Mutating a nanobody against signal recognition particle 19 kDa protein

The target is the signal recognition particle 19 kDa protein from a Thermoprotei archaeon: MKGRDYLVIWPVYFDLNRSRSEGRKVAKKYAIPNPSLRDLVEAIKKLGLEHIVEENKYYPKFWWLYKGRVLVKKREPKSKLLKKIGEILRSSYELSGKRK

The starting nanobody, numbered sequentially along its chain, is: EVQLLESGGGLVQAGDSLRLSCAASGRTSSIFRMGWFRQAPGKEREFVAAIILKYGVEYYADSVKGRFTISRDNAKNTVYLQMNSLKPEDTAIYYCAAELGPYDGGRSSYDGYYYWGQGTQVTVSS

Predicted starting complex, target first:
Amino acid sequence: MKGRDYLVIWPVYFDLNRSRSEGRKVAKKYAIPNPSLRDLVEAIKKLGLEHIVEENKYYPKFWWLYKGRVLVKKREPKSKLLKKIGEILRSSYELSGKRK
Amino acid sequence: EVQLLESGGGLVQAGDSLRLSCAASGRTSSIFRMGWFRQAPGKEREFVAAIILKYGVEYYADSVKGRFTISRDNAKNTVYLQMNSLKPEDTAIYYCAAELGPYDGGRSSYDGYYYWGQGTQVTVSS
Repeated sequence: MKGRDYLVIWPVYFDLNRSRSEGRKVAKKYAIPNPSLRDLVEAIKKLGLEHIVEENKYYPKFWWLYKGRVLVKKREPKSKLLKKIGEILRSSYELSGKRK
Repeated sequence: EVQLLESGGGLVQAGDSLRLSCAASGRTSSIFRMGWFRQAPGKEREFVAAIILKYGVEYYADSVKGRFTISRDNAKNTVYLQMNSLKPEDTAIYYCAAELGPYDGGRSSYDGYYYWGQGTQVTVSS
């Protein structure tokens, strides 16, 4: 049942306002301003990915800013998964009423 | 370059269904997202539905959610808009649109769709 079968995904991975040393793990074109746990969960659901939401985990470096994470069943390399999630986060952000 | 050809528009009665098609040709392997927009007389063009071709992820405007379904046939480079339970307020010119992949690197994500079809008229009478 365990950690080796799941990849840990934090919202900060996709935060346009953070540097890579601060926790962003994707290029800025795959990032959005102020990603929430809800944004992340919705993107993962849209991709049809098996996952577990852990609402009461804190990102260690910025525990006061980022609460919650998602465990995604590992079916591909993490870097490929993060790109997919980032593409959906960007697309959802662009379509959520910020564009005409 | 990409060319988009819509078809399937027409005149129908309220409550009817209609299926729009949009066939893409040209540099279709670069297309990231396709969608439908509509413009009624005297109104601004509005988003209807979109699909990310690579992942099959669908998006809908609230006004059509539950009534319209976007789908794709990647082998034919075609997207469809199945419109059910049509209402007179759905009357508009429906435009197919396509966005190339996110390789632009700049702020082009704010411009949205780059390629557009010529539109197909949908008229729903009461």

All structures and binding outcomes here are computed predictions, not measurements.

Trial 1. The binder is altered by mutating tyrosine 59 to leucine in CDR2, and its predicted grip on the target loosens. An aromatic ring gives way to a smaller, branched side chain, but neither version can be placed reliably on the target, so no contact explains the result. The starting design remains the template, the best design so far and the base for the next trial.

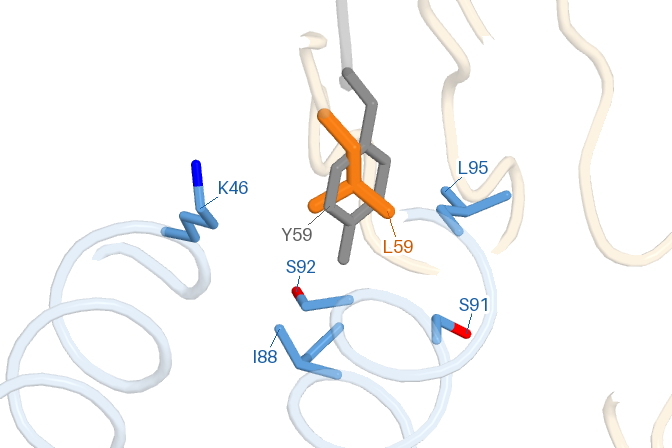
Tyrosine 59 to leucine near target Lys46, Ile88, Ser91, Ser92 and Leu95, with the old side chain gray, the new one orange and target residues blue. In every panel, a dashed line is a polar contact in that particular model; some don't hold up in repeat predictions, and the text doesn't count them.

Trial 2. Following mutation of glycine 106 to leucine in CDR3, the binder is predicted to bind far more tightly. It now takes up a defined position, with its Leu106 resting against target Leu16, Pro33, Arg90 and Tyr93. Glycine has no side chain to offer this largely nonpolar patch, so leucine plausibly supplies an anchor, and it may also restrain the loop. This becomes the template.

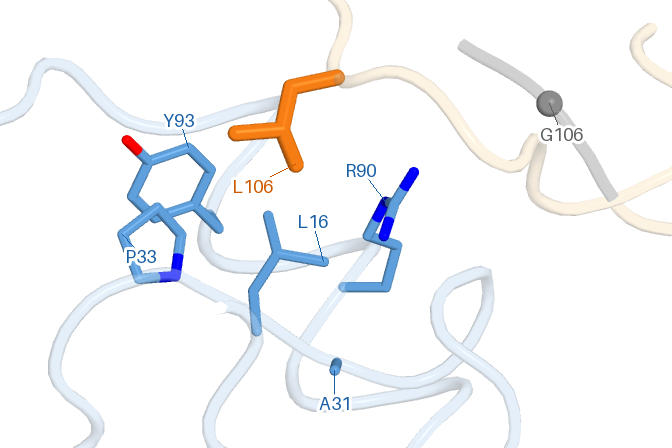
Glycine 106 to leucine, with the old binder overlaid on the new pose, beside target Leu16, Pro33, Arg90 and Tyr93.

Trial 3. Carrying phenylalanine 32 to histidine in CDR1 and tyrosine 113 to leucine in CDR3, the binder is expected to attach much less firmly. Its Phe32 lies against target Glu87, whereas the smaller, more polar histidine finds no lasting partner. Binder Tyr55 also leaves target Ile88, while binder Tyr110 picks up target Leu95. Position 113 has no stable contact with either side chain but could help shape CDR3, so either mutation may be responsible. Neither is kept.

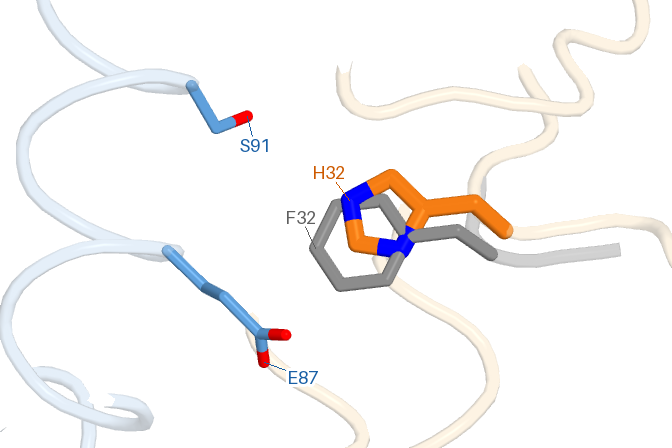
Phenylalanine 32 to histidine, with target Glu87 and Ser91.

Trial 4. The binder bearing tyrosine 59 to phenylalanine is modelled as engaging the target more tightly than the template does. Its Tyr59 sits against target Lys46, Ser91, Ser92 and Leu95 and hydrogen bonds to Ser92. Phe59 gives up that bond, keeps the packing and adds target Ile88, which binder Tyr55 releases. Binder Arg33 also comes to rest on target Ser91, and binder Glu58 gains a backbone hydrogen bond with target Lys46. Without the hydroxyl, the ring probably seats better on this helical surface. Phe59 joins the template.

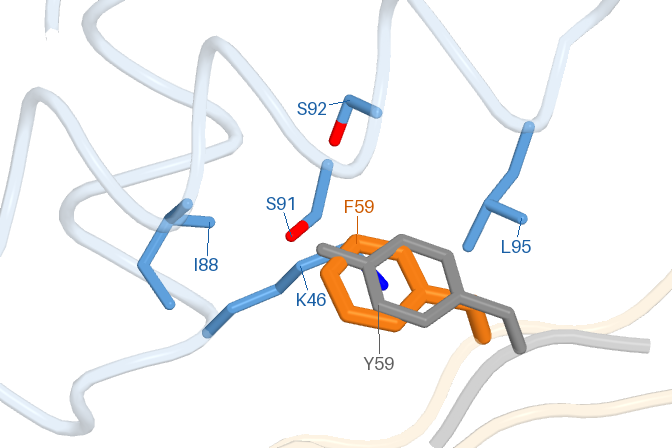
Tyrosine 59 to phenylalanine, with target Lys46, Ile88, Ser91, Ser92 and Leu95.

Trial 5. Arginine 33 to methionine in CDR1, phenylalanine 59 to tyrosine, and the CDR3 mutations glycine 105 to lysine and serine 108 to threonine are together unfavorable for predicted binding. Binder Met33 retains target Leu95 but lacks the arginine's salt bridge to Glu94 and its hold on Ser91. Binder Tyr59 trades target Ile88 for the Ser92 hydrogen bond. In CDR3, Lys105 preserves a backbone bond with target Arg90, while Thr108 loses one with target Arg99. The cost cannot be assigned to any one mutation, and the template stands.

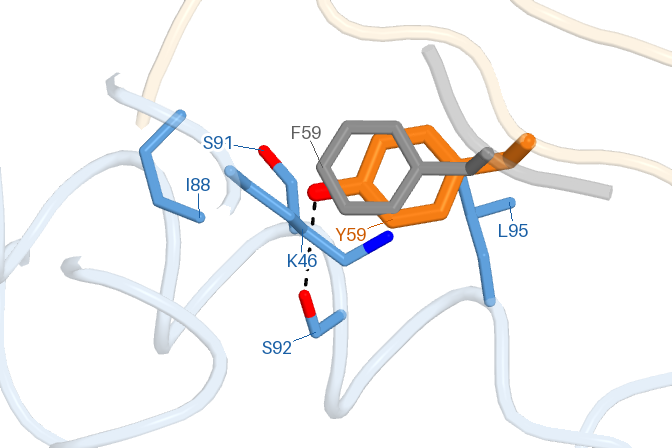
Phenylalanine 59 to tyrosine, with target Lys46, Ile88, Ser91, Ser92 and Leu95.

Trial 6. The computed outcome for phenylalanine 32 to leucine with phenylalanine 59 to alanine, compared with the template, is a large loss. The binder no longer docks convincingly. It has shed one ring that meets target Glu87 and another that spans the patch around target Ile88 and Leu95. Alanine's methyl group is unlikely to cover that patch, although the two effects are not separated here. Both phenylalanines stay.

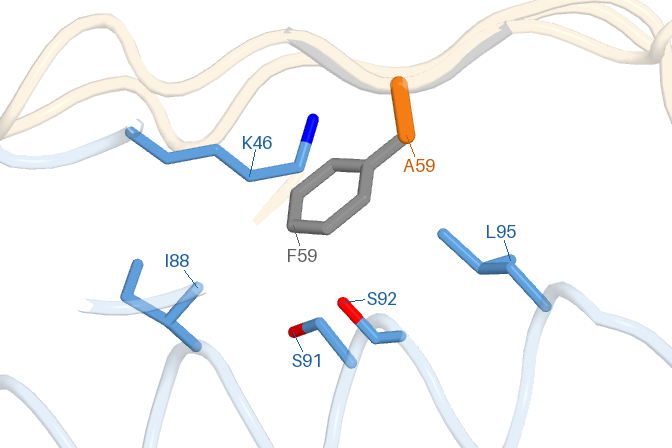
Phenylalanine 59 to alanine, overlaid on the template's pose, with target Lys46, Ile88, Ser91, Ser92 and Leu95.

Trial 7. Changing arginine 107 to tyrosine in CDR3 loosens the binder's predicted grip. Its Arg107 only grazes target Glu94 and Arg99, and the tyrosine makes no persistent contact. Next door, binder Leu106 slips off target Leu16, Pro33 and Arg90. Position 107 may influence how the loop lies, or its positive charge may suit the nearby target Glu94, but the contacts do not settle the cause. The template keeps Arg107.

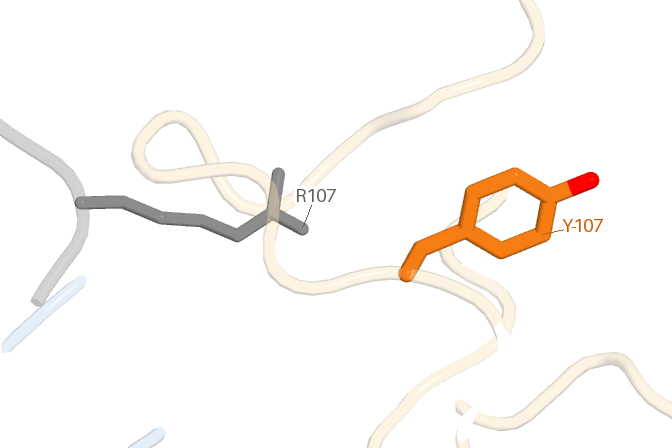
Arginine 107 to tyrosine, with the old binder overlaid on the new pose and no target residue near enough to draw.

Trial 8. After mutation of glutamate 58 to threonine in CDR2 and glutamate 99 to glutamine in CDR3, the binder is expected to bind more tightly. Its Glu99 sits close to target Glu94, and the neutral glutamine, which just brushes that residue, plausibly relieves the repulsion. Binder Thr58 keeps the backbone hydrogen bond with target Lys46, and its own share of the gain is unknown. Binder Leu106 loses the same contacts as in trial 7, so that loss alone need not decide an outcome. Both mutations enter the template.

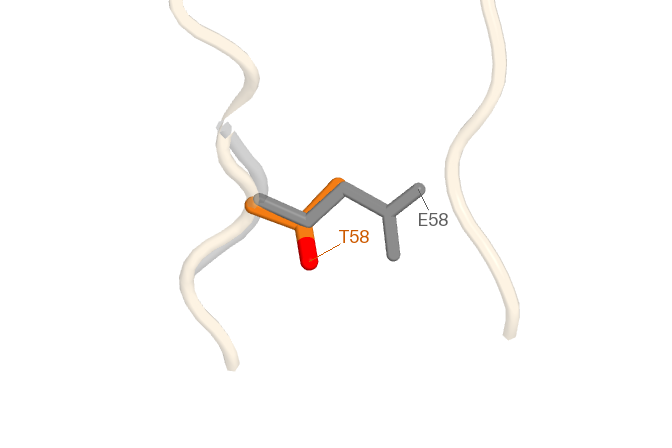
Glutamate 58 to threonine, with no target residue near enough to draw.

Trial 9. With phenylalanine 59 to tyrosine and, in CDR3, tyrosine 103 to asparagine, the binder is predicted to attach less firmly. Its Asn103 preserves the backbone hydrogen bond with target Arg90. Binder Tyr59 hydrogen bonds to target Ser92 and the Ile88 backbone, but both it and binder Ile52 stop packing against Ile88, while binder Tyr55 moves onto target Leu47 and Ile88. Read alongside trial 4, this suggests that the extra bonds do not repay a less well seated ring, though Asn103 may also contribute. The template is unchanged.

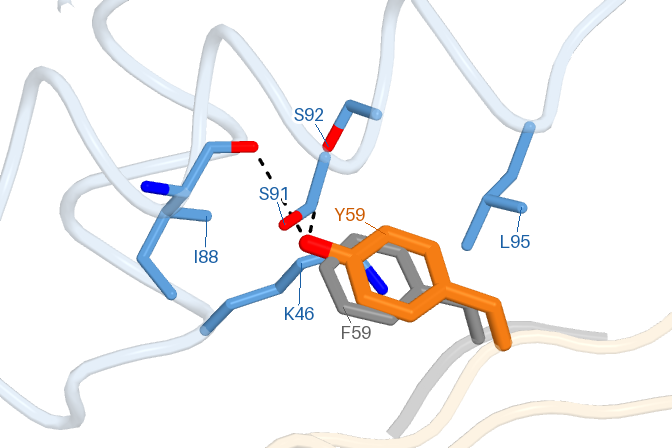
Phenylalanine 59 to tyrosine beside target Lys46, Ile88, Ser91, Ser92 and Leu95.

Trial 10. The binder bearing arginine 33 to methionine and, in CDR3, proline 102 to leucine, glycine 105 to lysine and serine 109 to proline is predicted to engage the target more tightly than the template does. Its Pro102 lies on target Lys29 and Tyr30, whereas Leu102 reaches from Tyr30 to the helix at Glu87 and Arg90, probably using the nonpolar stems of those charged side chains. Binder Asp104 gains target Lys28, and binder Leu106 recovers target Leu16 and Pro33. The new Lys105 and Pro109 only skim the target. Binder Met33 still covers target Ser91 and Leu95, so the arginine's hydrogen bond and salt bridge appear dispensable in this setting. No single mutation can take the credit, and all four are carried forward.

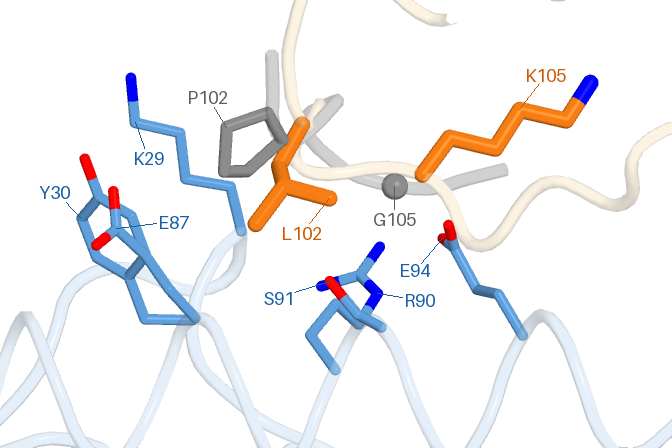
Proline 102 to leucine and glycine 105 to lysine, with target Lys29, Tyr30, Glu87, Arg90 and Glu94.

Trial 11. Valine 57 to histidine in CDR2, combined with leucine 102 to valine, aspartate 104 to tyrosine and arginine 107 to serine in CDR3, is computed to be strongly unfavorable. No reliable binding position survives. In the template, Val57 meets target Lys46 and Ile88, Asp104 lies against target Lys28 and bonds to the Lys29 backbone, and Arg107 makes a backbone hydrogen bond with target Glu94. Shortening binder Leu102 or replacing a small acid beside two lysines could each hurt, but the effects are entangled. None is kept.

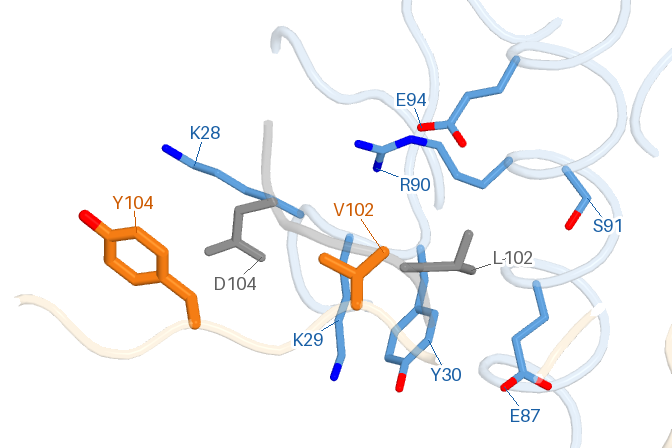
Leucine 102 to valine and aspartate 104 to tyrosine, overlaid on the template's pose, with target Lys28, Lys29, Tyr30, Glu87 and Arg90.

Trial 12. For valine 57 to leucine, the predicted outcome relative to the template is a loss. Binder Val57 touches both Lys46 and Ile88 of the target, while Leu57 holds only Ile88, and new packing between binder Ala50 and target Leu95 does not compensate. Both side chains are hydrophobic, so shape is the likely issue, with the compact, beta-branched valine fitting better. Val57 stays.

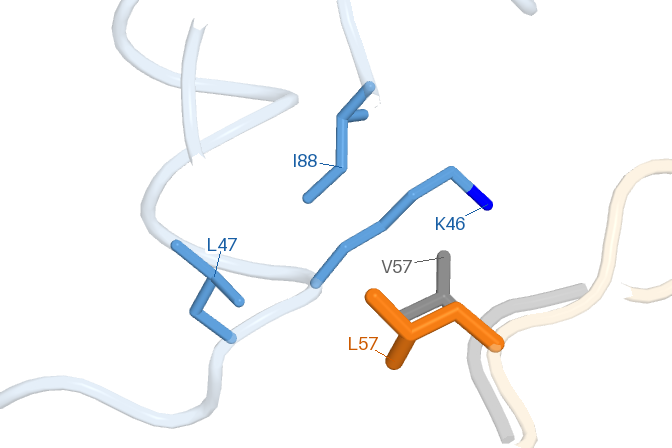
Valine 57 to leucine, with target Lys46, Leu47 and Ile88.

Trial 13. The binder is altered by mutating phenylalanine 59 to glutamine, which greatly loosens its modelled grip. Its Gln59 hydrogen bonds to the side chain and backbone of target Ser92 and still rests on Ser92 and Leu95, but it abandons target Lys46, Ile88 and Ser91. A new bond from binder Ser108 to target Arg99 does not rescue it, nor does separating binder Lys54 from the like-charged target Lys83. This site seems to reward broad nonpolar coverage over hydrogen bonding. The template keeps Phe59.

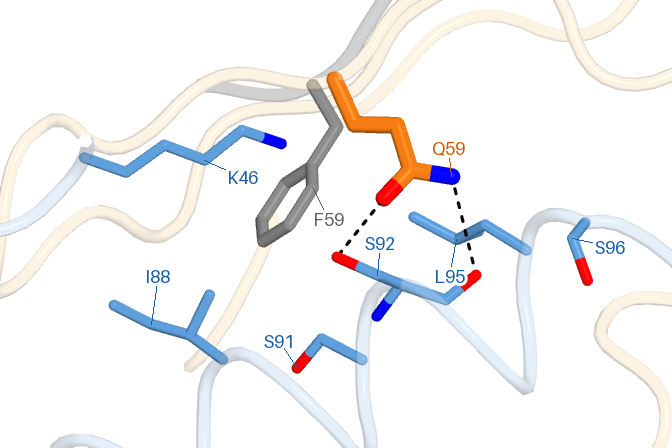
Phenylalanine 59 to glutamine, with target Lys46, Ile88, Ser91, Ser92 and Leu95.

Trial 14. Following mutation of arginine 107 to leucine, the binder is expected to bind far less tightly. Its placement on the target becomes uncertain. The template's Arg107 makes only a backbone hydrogen bond with target Glu94, which hardly explains so large an effect. As with tyrosine here, lost positive charge or an altered loop conformation is a possible cause. Arg107 is retained.

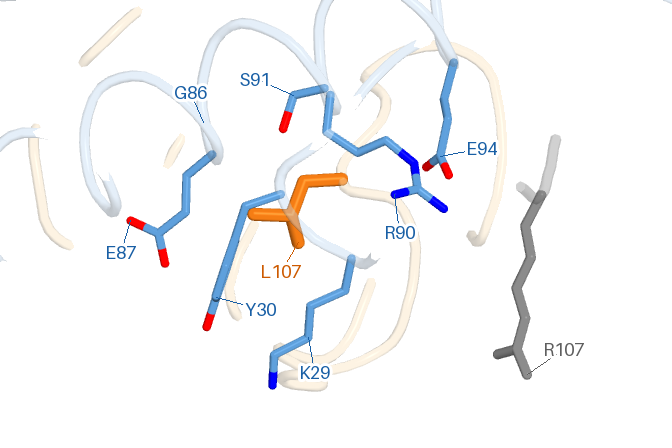
Arginine 107 to leucine, overlaid on the template's pose, with target Lys29, Tyr30, Glu87, Arg90 and Glu94.

Trial 15. Carrying alanine 50 to leucine, tyrosine 55 to arginine and phenylalanine 59 to methionine in CDR2, plus tyrosine 114 to phenylalanine in CDR3, the binder is predicted to attach much less firmly. No well-defined complex emerges. The template's Ala50 and Tyr114 only brush target Leu95, whereas its Tyr55 and Phe59 lie directly on the target's helices. Losing those two rings is a plausible cause, though crowding from binder Leu50 cannot be excluded. The template stands.

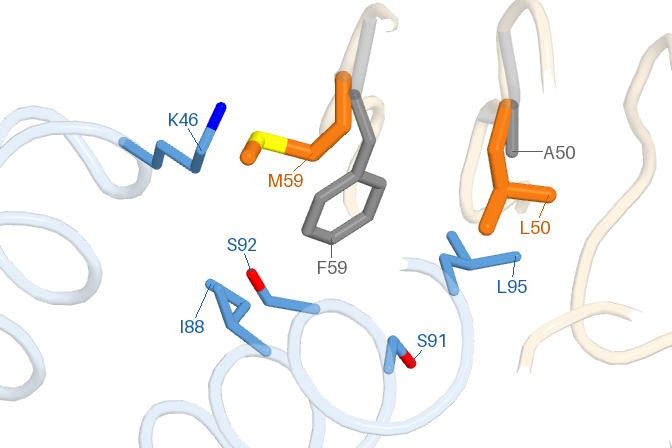
Phenylalanine 59 to methionine and alanine 50 to leucine, overlaid on the template's pose, with target Lys46, Ile88, Ser91, Ser92 and Leu95.

Trial 16. The binder bearing tyrosine 55 to arginine alone is modelled as engaging the target far less tightly than the template does. Binder Tyr55 lies against target Lys84 and Glu87 and hydrogen bonds to Glu87, while the arginine variant cannot be placed with confidence. Arginine could in principle pair with that glutamate, but it removes the ring and probably adds repulsion near target Lys83 and Lys84. This mutation could by itself account for trial 15, and it is not kept.

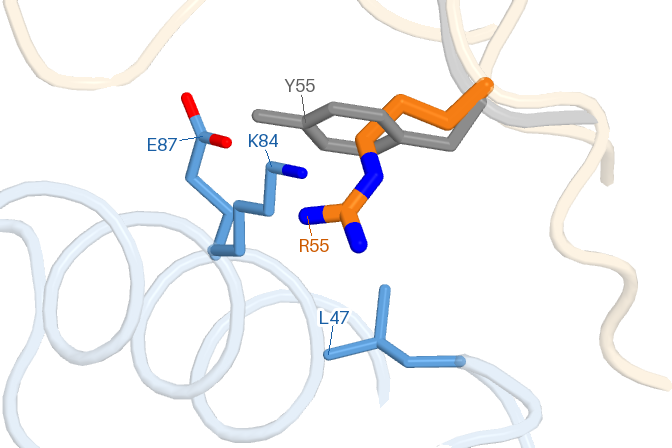
Tyrosine 55 to arginine, overlaid on the template's pose, with target Leu47, Lys84 and Glu87.

The best design is the template from trial 10, which has a confidently modelled interface and is predicted to bind far better than the start. It carries the new residues Met33, Thr58, Phe59, Gln99, Leu102, Lys105, Leu106 and Pro109.

Its sequence is: EVQLLESGGGLVQAGDSLRLSCAASGRTSSIFMMGWFRQAPGKEREFVAAIILKYGVTFYADSVKGRFTISRDNAKNTVYLQMNSLKPEDTAIYYCAAQLGLYDKLRSPYDGYYYWGQGTQVTVSS

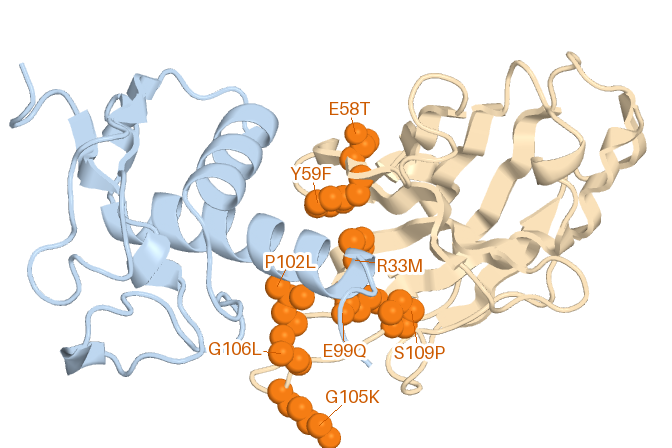
The whole final complex, with the target pale blue, the binder pale orange and the side chains that differ from the start as orange spheres.

The predictions favor a binder that covers the target's helical face from Lys84 to Leu95 with closely fitting aromatic and nonpolar side chains. In CDR2, that means phenylalanine at 59, a compact valine at 57 and tyrosine at 55. Binder Phe32 adds packing on target Glu87, binder Ile52 on target Ile88, and binder Met33 and framework Phe47 on target Leu95.

In CDR3, they favor leucine at 106, against target Leu16, Pro33, Arg90 and Tyr93, and arginine at 107, although its contacts do not fully explain why. Binder Tyr103 and Asp104 make backbone hydrogen bonds with target Arg90, with the aspartate also meeting target Lys28 and Lys29. Leucine at binder position 102 and a neutral residue at 99 look helpful, but each is tested only alongside other mutations.

The predictions disfavor polar or smaller replacements for binder Phe59, even those that add hydrogen bonds, as well as a longer side chain at 57, arginine at 55 beside the target's lysines, and tyrosine or leucine at 107.